Q: The target is a DUF4375 domain-containing protein from Lactobacillales, possibly a single domain of it.

Its sequence: MEELTGYNLPDGDYWVKKVQQDENGTLIVLESKKFLVTILFGGFVYALLCSDESGLQKRNHQWLDKFAGVSLIDEAFFKLSNSEFIDFIKDQTFGFYEDFDFKHFVAWTEDNIIEVIAHYEPEIEIQEKKLK

The starting nanobody: DVQLQASGGGSVQAGGSLRLSCVASQNILSFKDMGWYRQVPGSQRERVALIAKDLIVRAGSVEGRFTISRDNAKNSIYLQMNNLKPEDSAVYYCRAETDNTYWGQGTQVTVSS

Predicted structure:
């Protein structure tokens, strides 16, 4: 049984508005017509991967098949507890973080896929956009 | 035409456990998914956990505490809720997706601190 953790983002067609890494951490901002979603990893992250969807075609097709019970683009933001990317990062760090519970966070949009490896939950803020 | 009967709600203190059950009136093997949603007054229903084919999806807020399971012979799904918190207090609904969406009656879960 495959497992995926979702974050119940409001329905919408999201795109990546911003990806920024600075002294405040790693920030991903997703936007739809009605919502702005801010995802902040305030601590250390072990990897940040920003890809155009065409850059990871083989992996992306494998995931669309592996997780066929749900629509990844409709999930928009989700977490995996096991993945090849987690394994790769653990291997690259010579076991320094062997005991850490690494998680693979994925923001999946039509054009871009943003991925973060961390051992803690990001802060997620959802704002409904008000029009005047 | 699918009827869903949810049960197992109640009142418990924080840290306690409850097990919800949902029985479908038809064979669940053909359903696209089944799962549990919850709602507090003034908010939309939110997905807690579901089973779709061989995939389990769960909310991050219940990770490690809630377990969804399926018994095809009994046309049932279950939600084992451990280490309950006051924020888990809500009306819990069973949902089934076929060609149509079906909802069960809600069952109240109340967790007191």
């Amino acid at each position: 049984m495959e497992e995926l953790t979702g974050y119940n983002l409001p329905d919408g067609d999201y795109w990546v508005k911003k990806v920024q890494q600075d002294e405040n951490g790693t920030l991903i901002v997703l936007e739809s017509k009605k919502f702005l979603v801010t995802i902040l990893f305030g601590g250390f992250v072990y990897a940040l991967l920003c890809s155009d969807e065409s850059g990871l075609q083989k992996r992306n097709h494998q995931w669309l098949d592996k997780f066929a019970g749900v629509s990844l683009i409709d999930e928009a933001f989700f977490k995996l507890s096991n993945s090849e990317f987690i394994d790769f990062i653990k291997d690259q760090t010579f076991g320094f973080y062997e005991d850490f519970d690494f998680k693979h966070f994925v923001a999946w949009t039509e054009d871009n896929i943003i991925e973060v490896i961390a051992h803690y939950e990001p802060e997620i803020e959802i704002q409904e956009k008000k029009l005047k | 035409d699918v009827q869903l009967q949810a049960s197992g709600g109640g009142s418990v203190q924080a840290g306690g456990s409850l097990r919800l059950s949902c029985v479908a009136s038809q064979n669940i093997l053909s359903f696209k998914d089944m799962g549990w949603y919850r709602q507090v007054p003034g908010s939309q229903r939110e997905r807690v956990a579901l089973i779709a084919k061989d995939l389990i999806v769960r909310a991050g807020s219940v990770e490690g505490r809630f377990t969804i399971s399926r018994d095809n012979a009994k046309n049932s799904i279950y939600l084992q809720m451990n280490n309950l918190k006051p924020e888990d207090s809500a009306v819990y609904y069973c949902r089934a997706e076929t060609d149509n969406t079906y909802w069960g009656q809600g069952t109240q879960v109340t967790v007191s601190s």

Where is the site?

A: It centers on the target's N-terminal strand and the nearby stretch from Phe67 to Glu75. Numbering is sequential along each chain, not by antibody convention. Binder Asp54, Ile56 and Arg58 in CDR2, plus framework Gly60, pair backbone to backbone with target Glu2, Leu4 and Gly6. Framework Arg47 forms a salt bridge with target Glu75, as framework Glu63 does with target Lys79 and Lys103. All structures and outcomes here are computed predictions, not laboratory measurements.

Q: Asp54→Asn, Leu55→Val and Arg58→Asn together would impair recognition. True?

A: True, predicted recognition falls sharply. The original residues engage target Glu2, Glu3 and Phe67, among others, but the variant cannot be placed reliably, and no single mutation can be blamed.

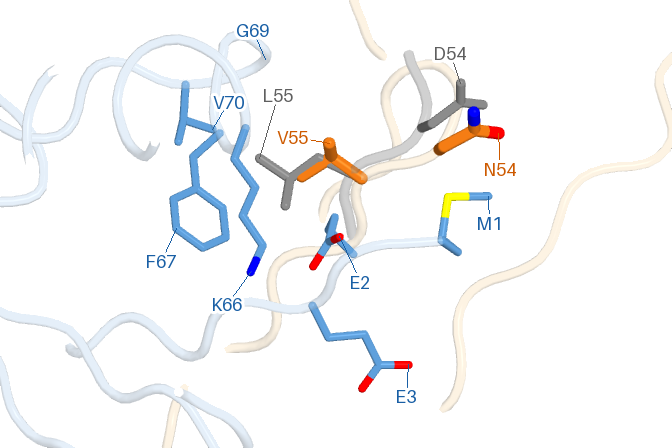
Leu55→Val and Asp54→Asn overlaid on the earlier pose near target Glu2 and Phe67, with old side chains gray, new ones orange and target residues blue. Each close-up shows one of several predicted models, with close polar atoms joined by dashes; a bond that most other predictions lack is treated as absent in the text.

Q: With Asp54→Asn, Arg58→Tyr and Asp99→Ser, would the binder hold on more firmly?

A: No, less firmly, by prediction. Tyrosine cannot reproduce Arg58's salt bridge to target Glu3, while Asp99 in CDR3 has no stable contact to lose. An uncertain pose leaves the cause open.

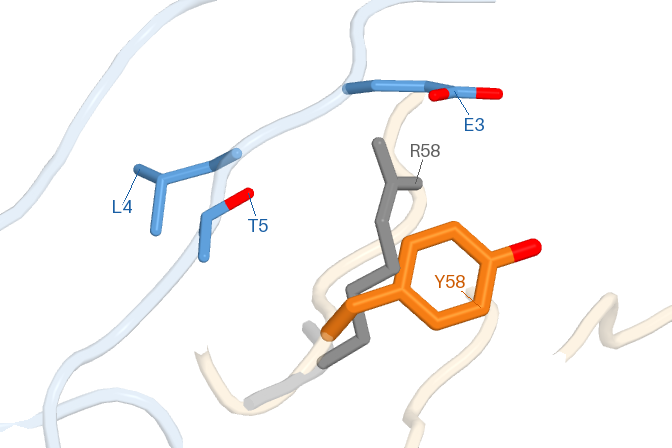
Arg58→Tyr beside target Glu3, Leu4 and Thr5.

Q: Is binding lost with Asp54→Val?

A: Yes, modelled binding declines steeply, with no dependable pose. Asp54 bonds to target Glu2 through its backbone, so branched, nonpolar valine may disturb the loop shape that allows this.

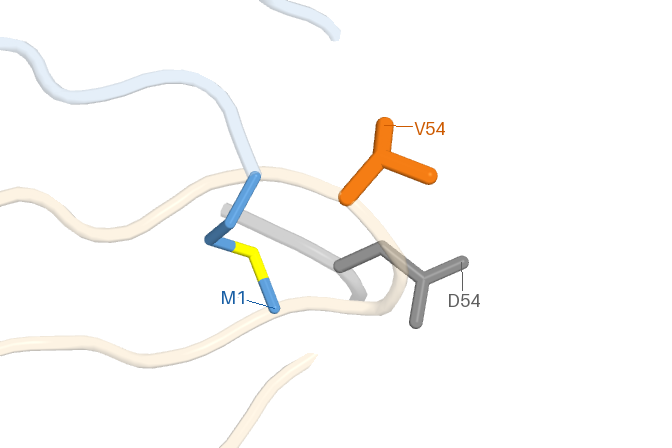
Asp54→Val near target Met1.

Q: Would binding be better or worse after Val57→Lys?

A: Much worse, apparently: the prediction finds no convincing placement. Val57 in CDR2 lightly brushes target Leu4, Gly6, Val70 and Glu75, and a long, charged lysine may fit poorly in that largely nonpolar space.

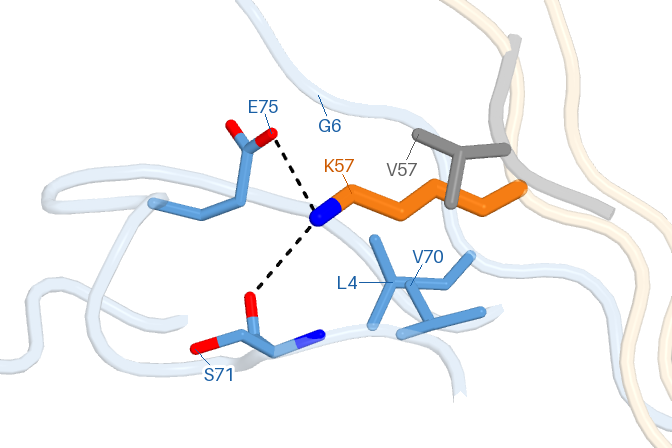
Val57→Lys among target Leu4, Val70 and Glu75.

Q: Does Leu55→Ile improve binding?

A: No, it is predicted to be roughly neutral, so the starting design remains the baseline. Similarly hydrophobic, isoleucine keeps target Glu2, Phe67 and Val70 but loses Glu3 and Gly69. New packing by binder Ile51 and Ile56 may compensate.

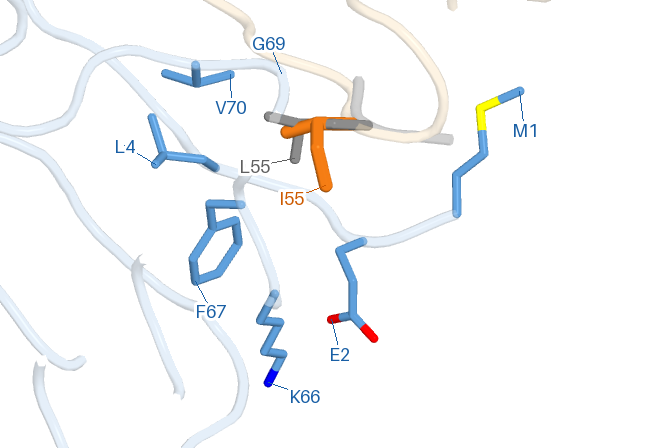
Leu55→Ile beside target Glu2, Phe67 and Val70.

Q: Arg58→Ile would impair recognition. True?

A: Not true; predicted recognition improves greatly, and this becomes the baseline. The salt bridge to target Glu3 goes, but the backbone bonds to Leu4 and Gly6 remain, and both the isoleucine and binder Glu63 now rest against target Thr5. Isoleucine favors strands, which plausibly supports the pairing.

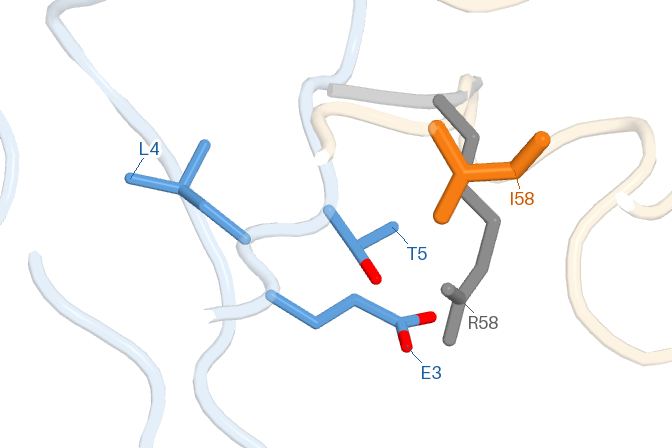
Arg58→Ile alongside target Glu3, Leu4 and Thr5.

Q: Would Ala52→Pro give a firmer hold?

A: No, a looser one is expected. Alanine, in CDR2, only grazes target Met1 and Gly69. Proline packs against Gly69, but binder Asp54 loses its backbone bond to target Glu2, perhaps because the rigid ring distorts the loop.

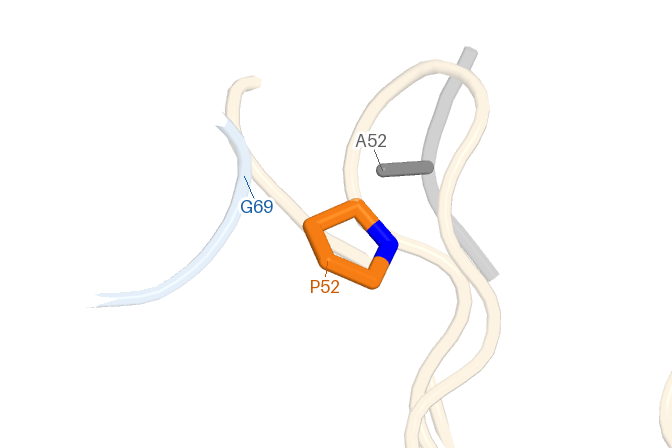
Ala52→Pro next to target Gly69.

Q: Is binding lost with Ala52→Leu?

A: No, predicted binding is gained, and leucine joins the baseline. It reaches further than alanine, settling against target Gly69 and Val70. That nonpolar contact seems to outweigh packing lost by binder Ile51 and Leu55.

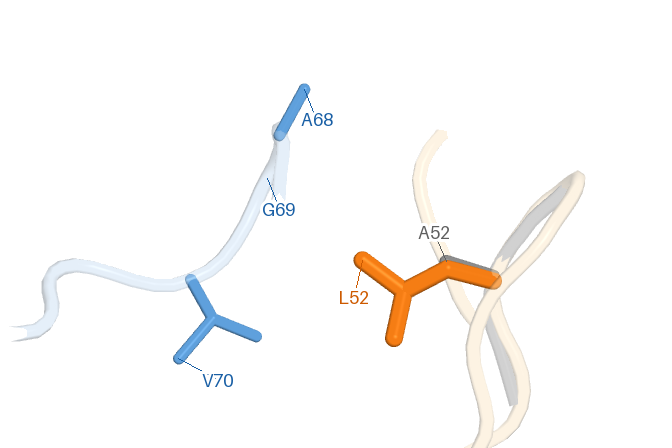
Ala52→Leu beside target Ala68, Gly69 and Val70.

Q: Better or worse after Asp54→Asn, Leu55→Val and Ile56→Leu?

A: Far worse, as modelled. Binder residue 54 loses its backbone bond to target Glu2, and the shorter valine leaves Glu2, Glu3 and Val70, touching Lys66 and Phe67. Binder Leu56 keeps isoleucine's contacts, but framework links to target Asn8 and Lys103 disappear. The mutations' effects cannot be separated.

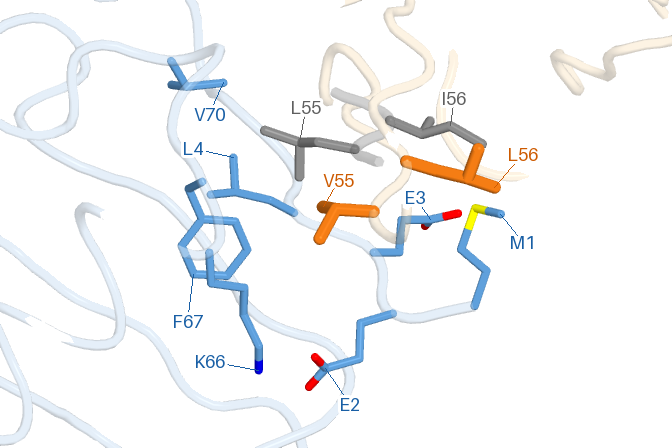
Leu55→Val and Ile56→Leu near target Met1, Glu2, Lys66 and Phe67.

Q: Do Asp33→Ser, Lys53→Pro and Asp54→Asn improve binding?

A: Yes, by prediction, and all three enter the baseline. The contacts don't explain why. As before, binder residue 33 in CDR1 makes no lasting contact, 53 skims target Met1, and 54 bonds to target Glu2. Binder Glu63 even loses its bridge to target Lys103.

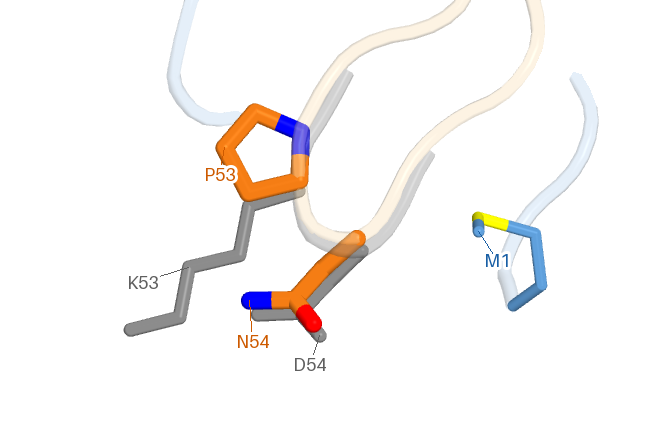
Asp54→Asn and Lys53→Pro near target Met1.

Q: Leu52→Ile, Asn54→Arg and Ile58→Val would impair recognition. True?

A: True, computed recognition is severely impaired. The baseline residues touch both the target's strand and its loop at Gly69 and Val70. Without a trustworthy pose for the variant, the responsible change is unclear.

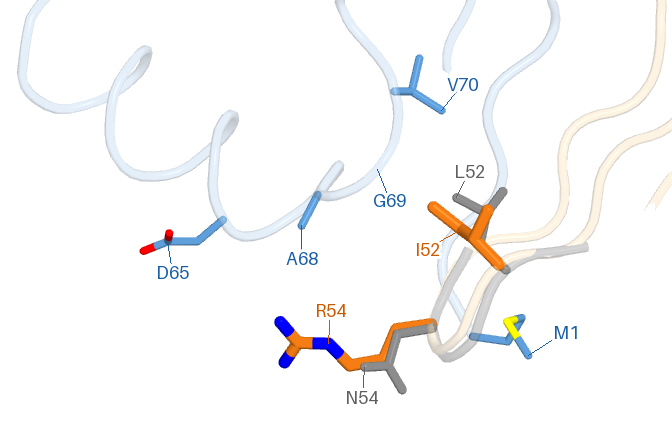
Leu52→Ile and Asn54→Arg overlaid on the earlier pose near target Met1, Gly69 and Val70.

Q: With Leu52→Tyr, Leu55→Ile and Ile56→Thr, would the hold be firmer?

A: No, it is predicted to be less firm. Tyrosine and threonine retain their predecessors' contacts, while isoleucine trades target Glu3 and Val70 for Leu4. Binder Asn54 loses its backbone bond to target Glu2, which may outweigh contacts gained elsewhere.

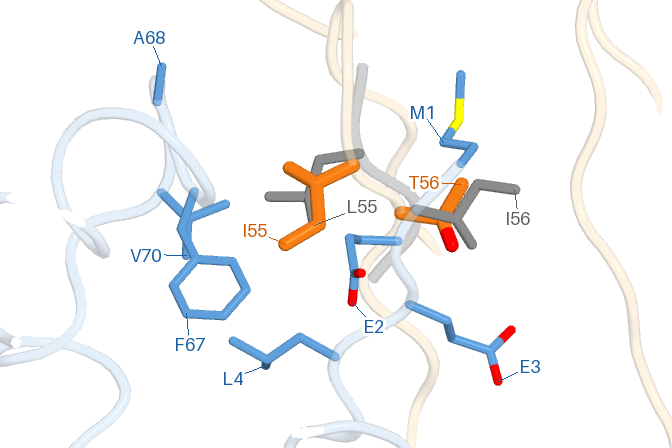
Leu55→Ile and Ile56→Thr beside target Glu2, Leu4 and Phe67.

Q: Is binding lost with Leu52→Asn?

A: Yes, expected binding drops sharply. Asparagine hydrogen-bonds to the backbone of target Ala68 but gives up leucine's packing against Gly69 and Val70. The polar bond seems a poor substitute for covering that nonpolar patch.

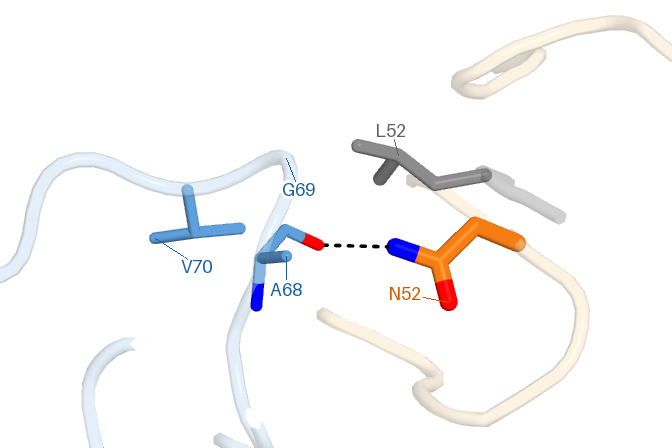
Leu52→Asn beside target Ala68, Gly69 and Val70.

Q: Would binding be better or worse after Leu55→Gly, Ile56→Thr and Ala59→Ile?

A: Far worse, according to the prediction, which settles on no clear pose. Glycine has no side chain to replace leucine's against target Phe67 and Val70, and threonine offers target Met1 less nonpolar surface. Ala59 in CDR2 only brushes target Thr5, Gly6 and Asn8, where isoleucine adds bulk. Any of the three could contribute.

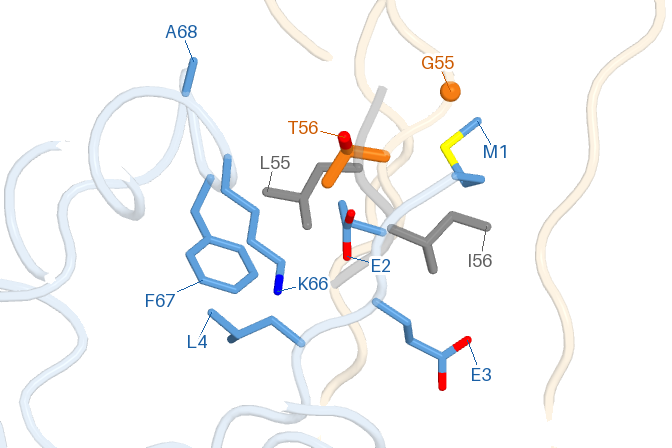
Ile56→Thr and Leu55→Gly overlaid on the earlier pose near target Met1, Glu2, Leu4 and Phe67.

Q: Does Ile58→Arg improve binding?

A: No, it makes predicted binding much worse. Arginine restores the salt bridge to target Glu3 and keeps the backbone bonds, yet neither it nor binder Glu63 packs against target Thr5. This suggests that packing matters more here than charge pairing.

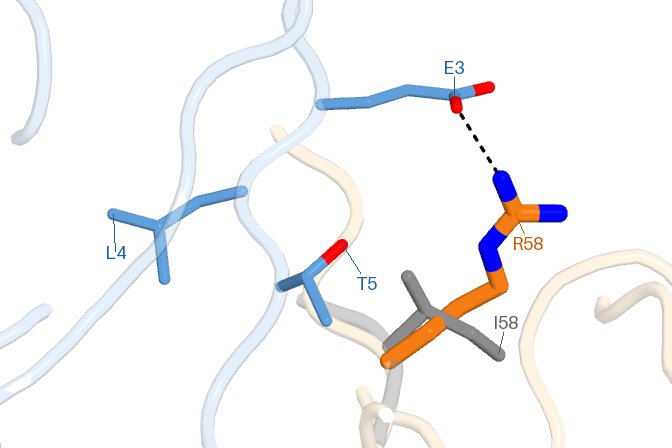
Ile58→Arg alongside target Glu3, Leu4 and Thr5.

Q: Asn54→Asp, Leu55→Ile and Ile56→Leu would impair recognition. True?

A: True, modelled recognition suffers greatly. The backbone bonds to target Glu2 and Leu4 survive, but binder residue 55 moves off target Glu2, Glu3 and Val70 to lie against Lys66 and Phe67. Aspartate also returns a negative charge to the neighborhood of the target's acidic strand. Either may matter, though the three mutations cannot be judged separately.

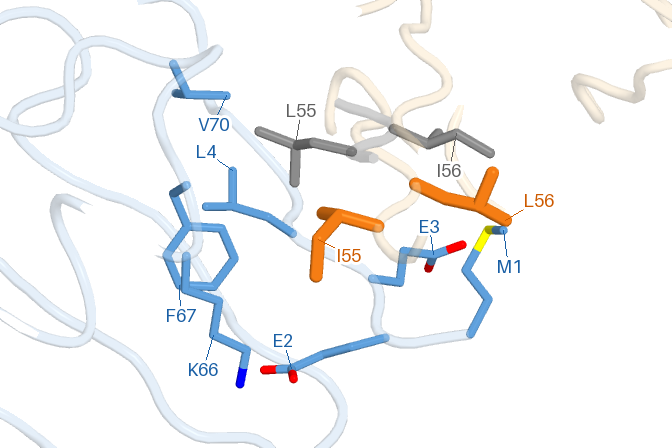
Leu55→Ile and Ile56→Leu near target Met1, Glu2, Lys66 and Phe67.

Q: Which design comes out best overall?

A: The one carrying Asp33→Ser, Ala52→Leu, Lys53→Pro, Asp54→Asn and Arg58→Ile. It is predicted to bind far better than the starting nanobody, and its interface is modelled with confidence.

Its sequence: DVQLQASGGGSVQAGGSLRLSCVASQNILSFKSMGWYRQVPGSQRERVALILPNLIVIAGSVEGRFTISRDNAKNSIYLQMNNLKPEDSAVYYCRAETDNTYWGQGTQVTVSS

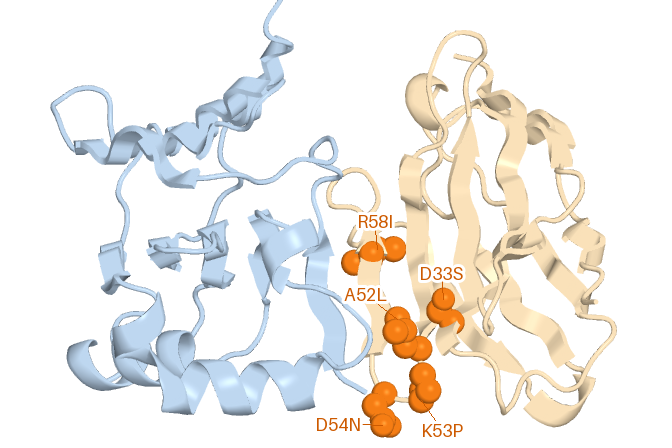
The whole final complex, with the target pale blue, the binder pale orange and the side chains that differ from the start as orange spheres.

Q: What does this target want from a binder?

A: The predictions favor a strand that pairs with target Glu2, Leu4 and Gly6 through the backbone of binder positions 54, 56, 58 and 60, with framework Arg47 and Glu63 bridging to target Glu75 and Lys79. Around that pairing they favor nonpolar side chains. The clearest cases are isoleucine at 58, against target Glu3 and Thr5, and leucine at 52, over target Gly69 and Val70.

Binder Leu55 covers target Phe67 and Val70, with isoleucine tolerated as a lone change, and binder Ile56 lies against target Met1. Position 54 can keep its backbone bond as aspartate or asparagine, though the gain with asparagine appears only alongside binder Ser33 and Pro53.

The predictions argue against arginine at 58, asparagine or proline at 52, valine at 54 and lysine at 57, and every variant that changes 55 and 56 together fares worse. At this site, a salt bridge or hydrogen bond gained at the cost of packing appears to be a poor trade.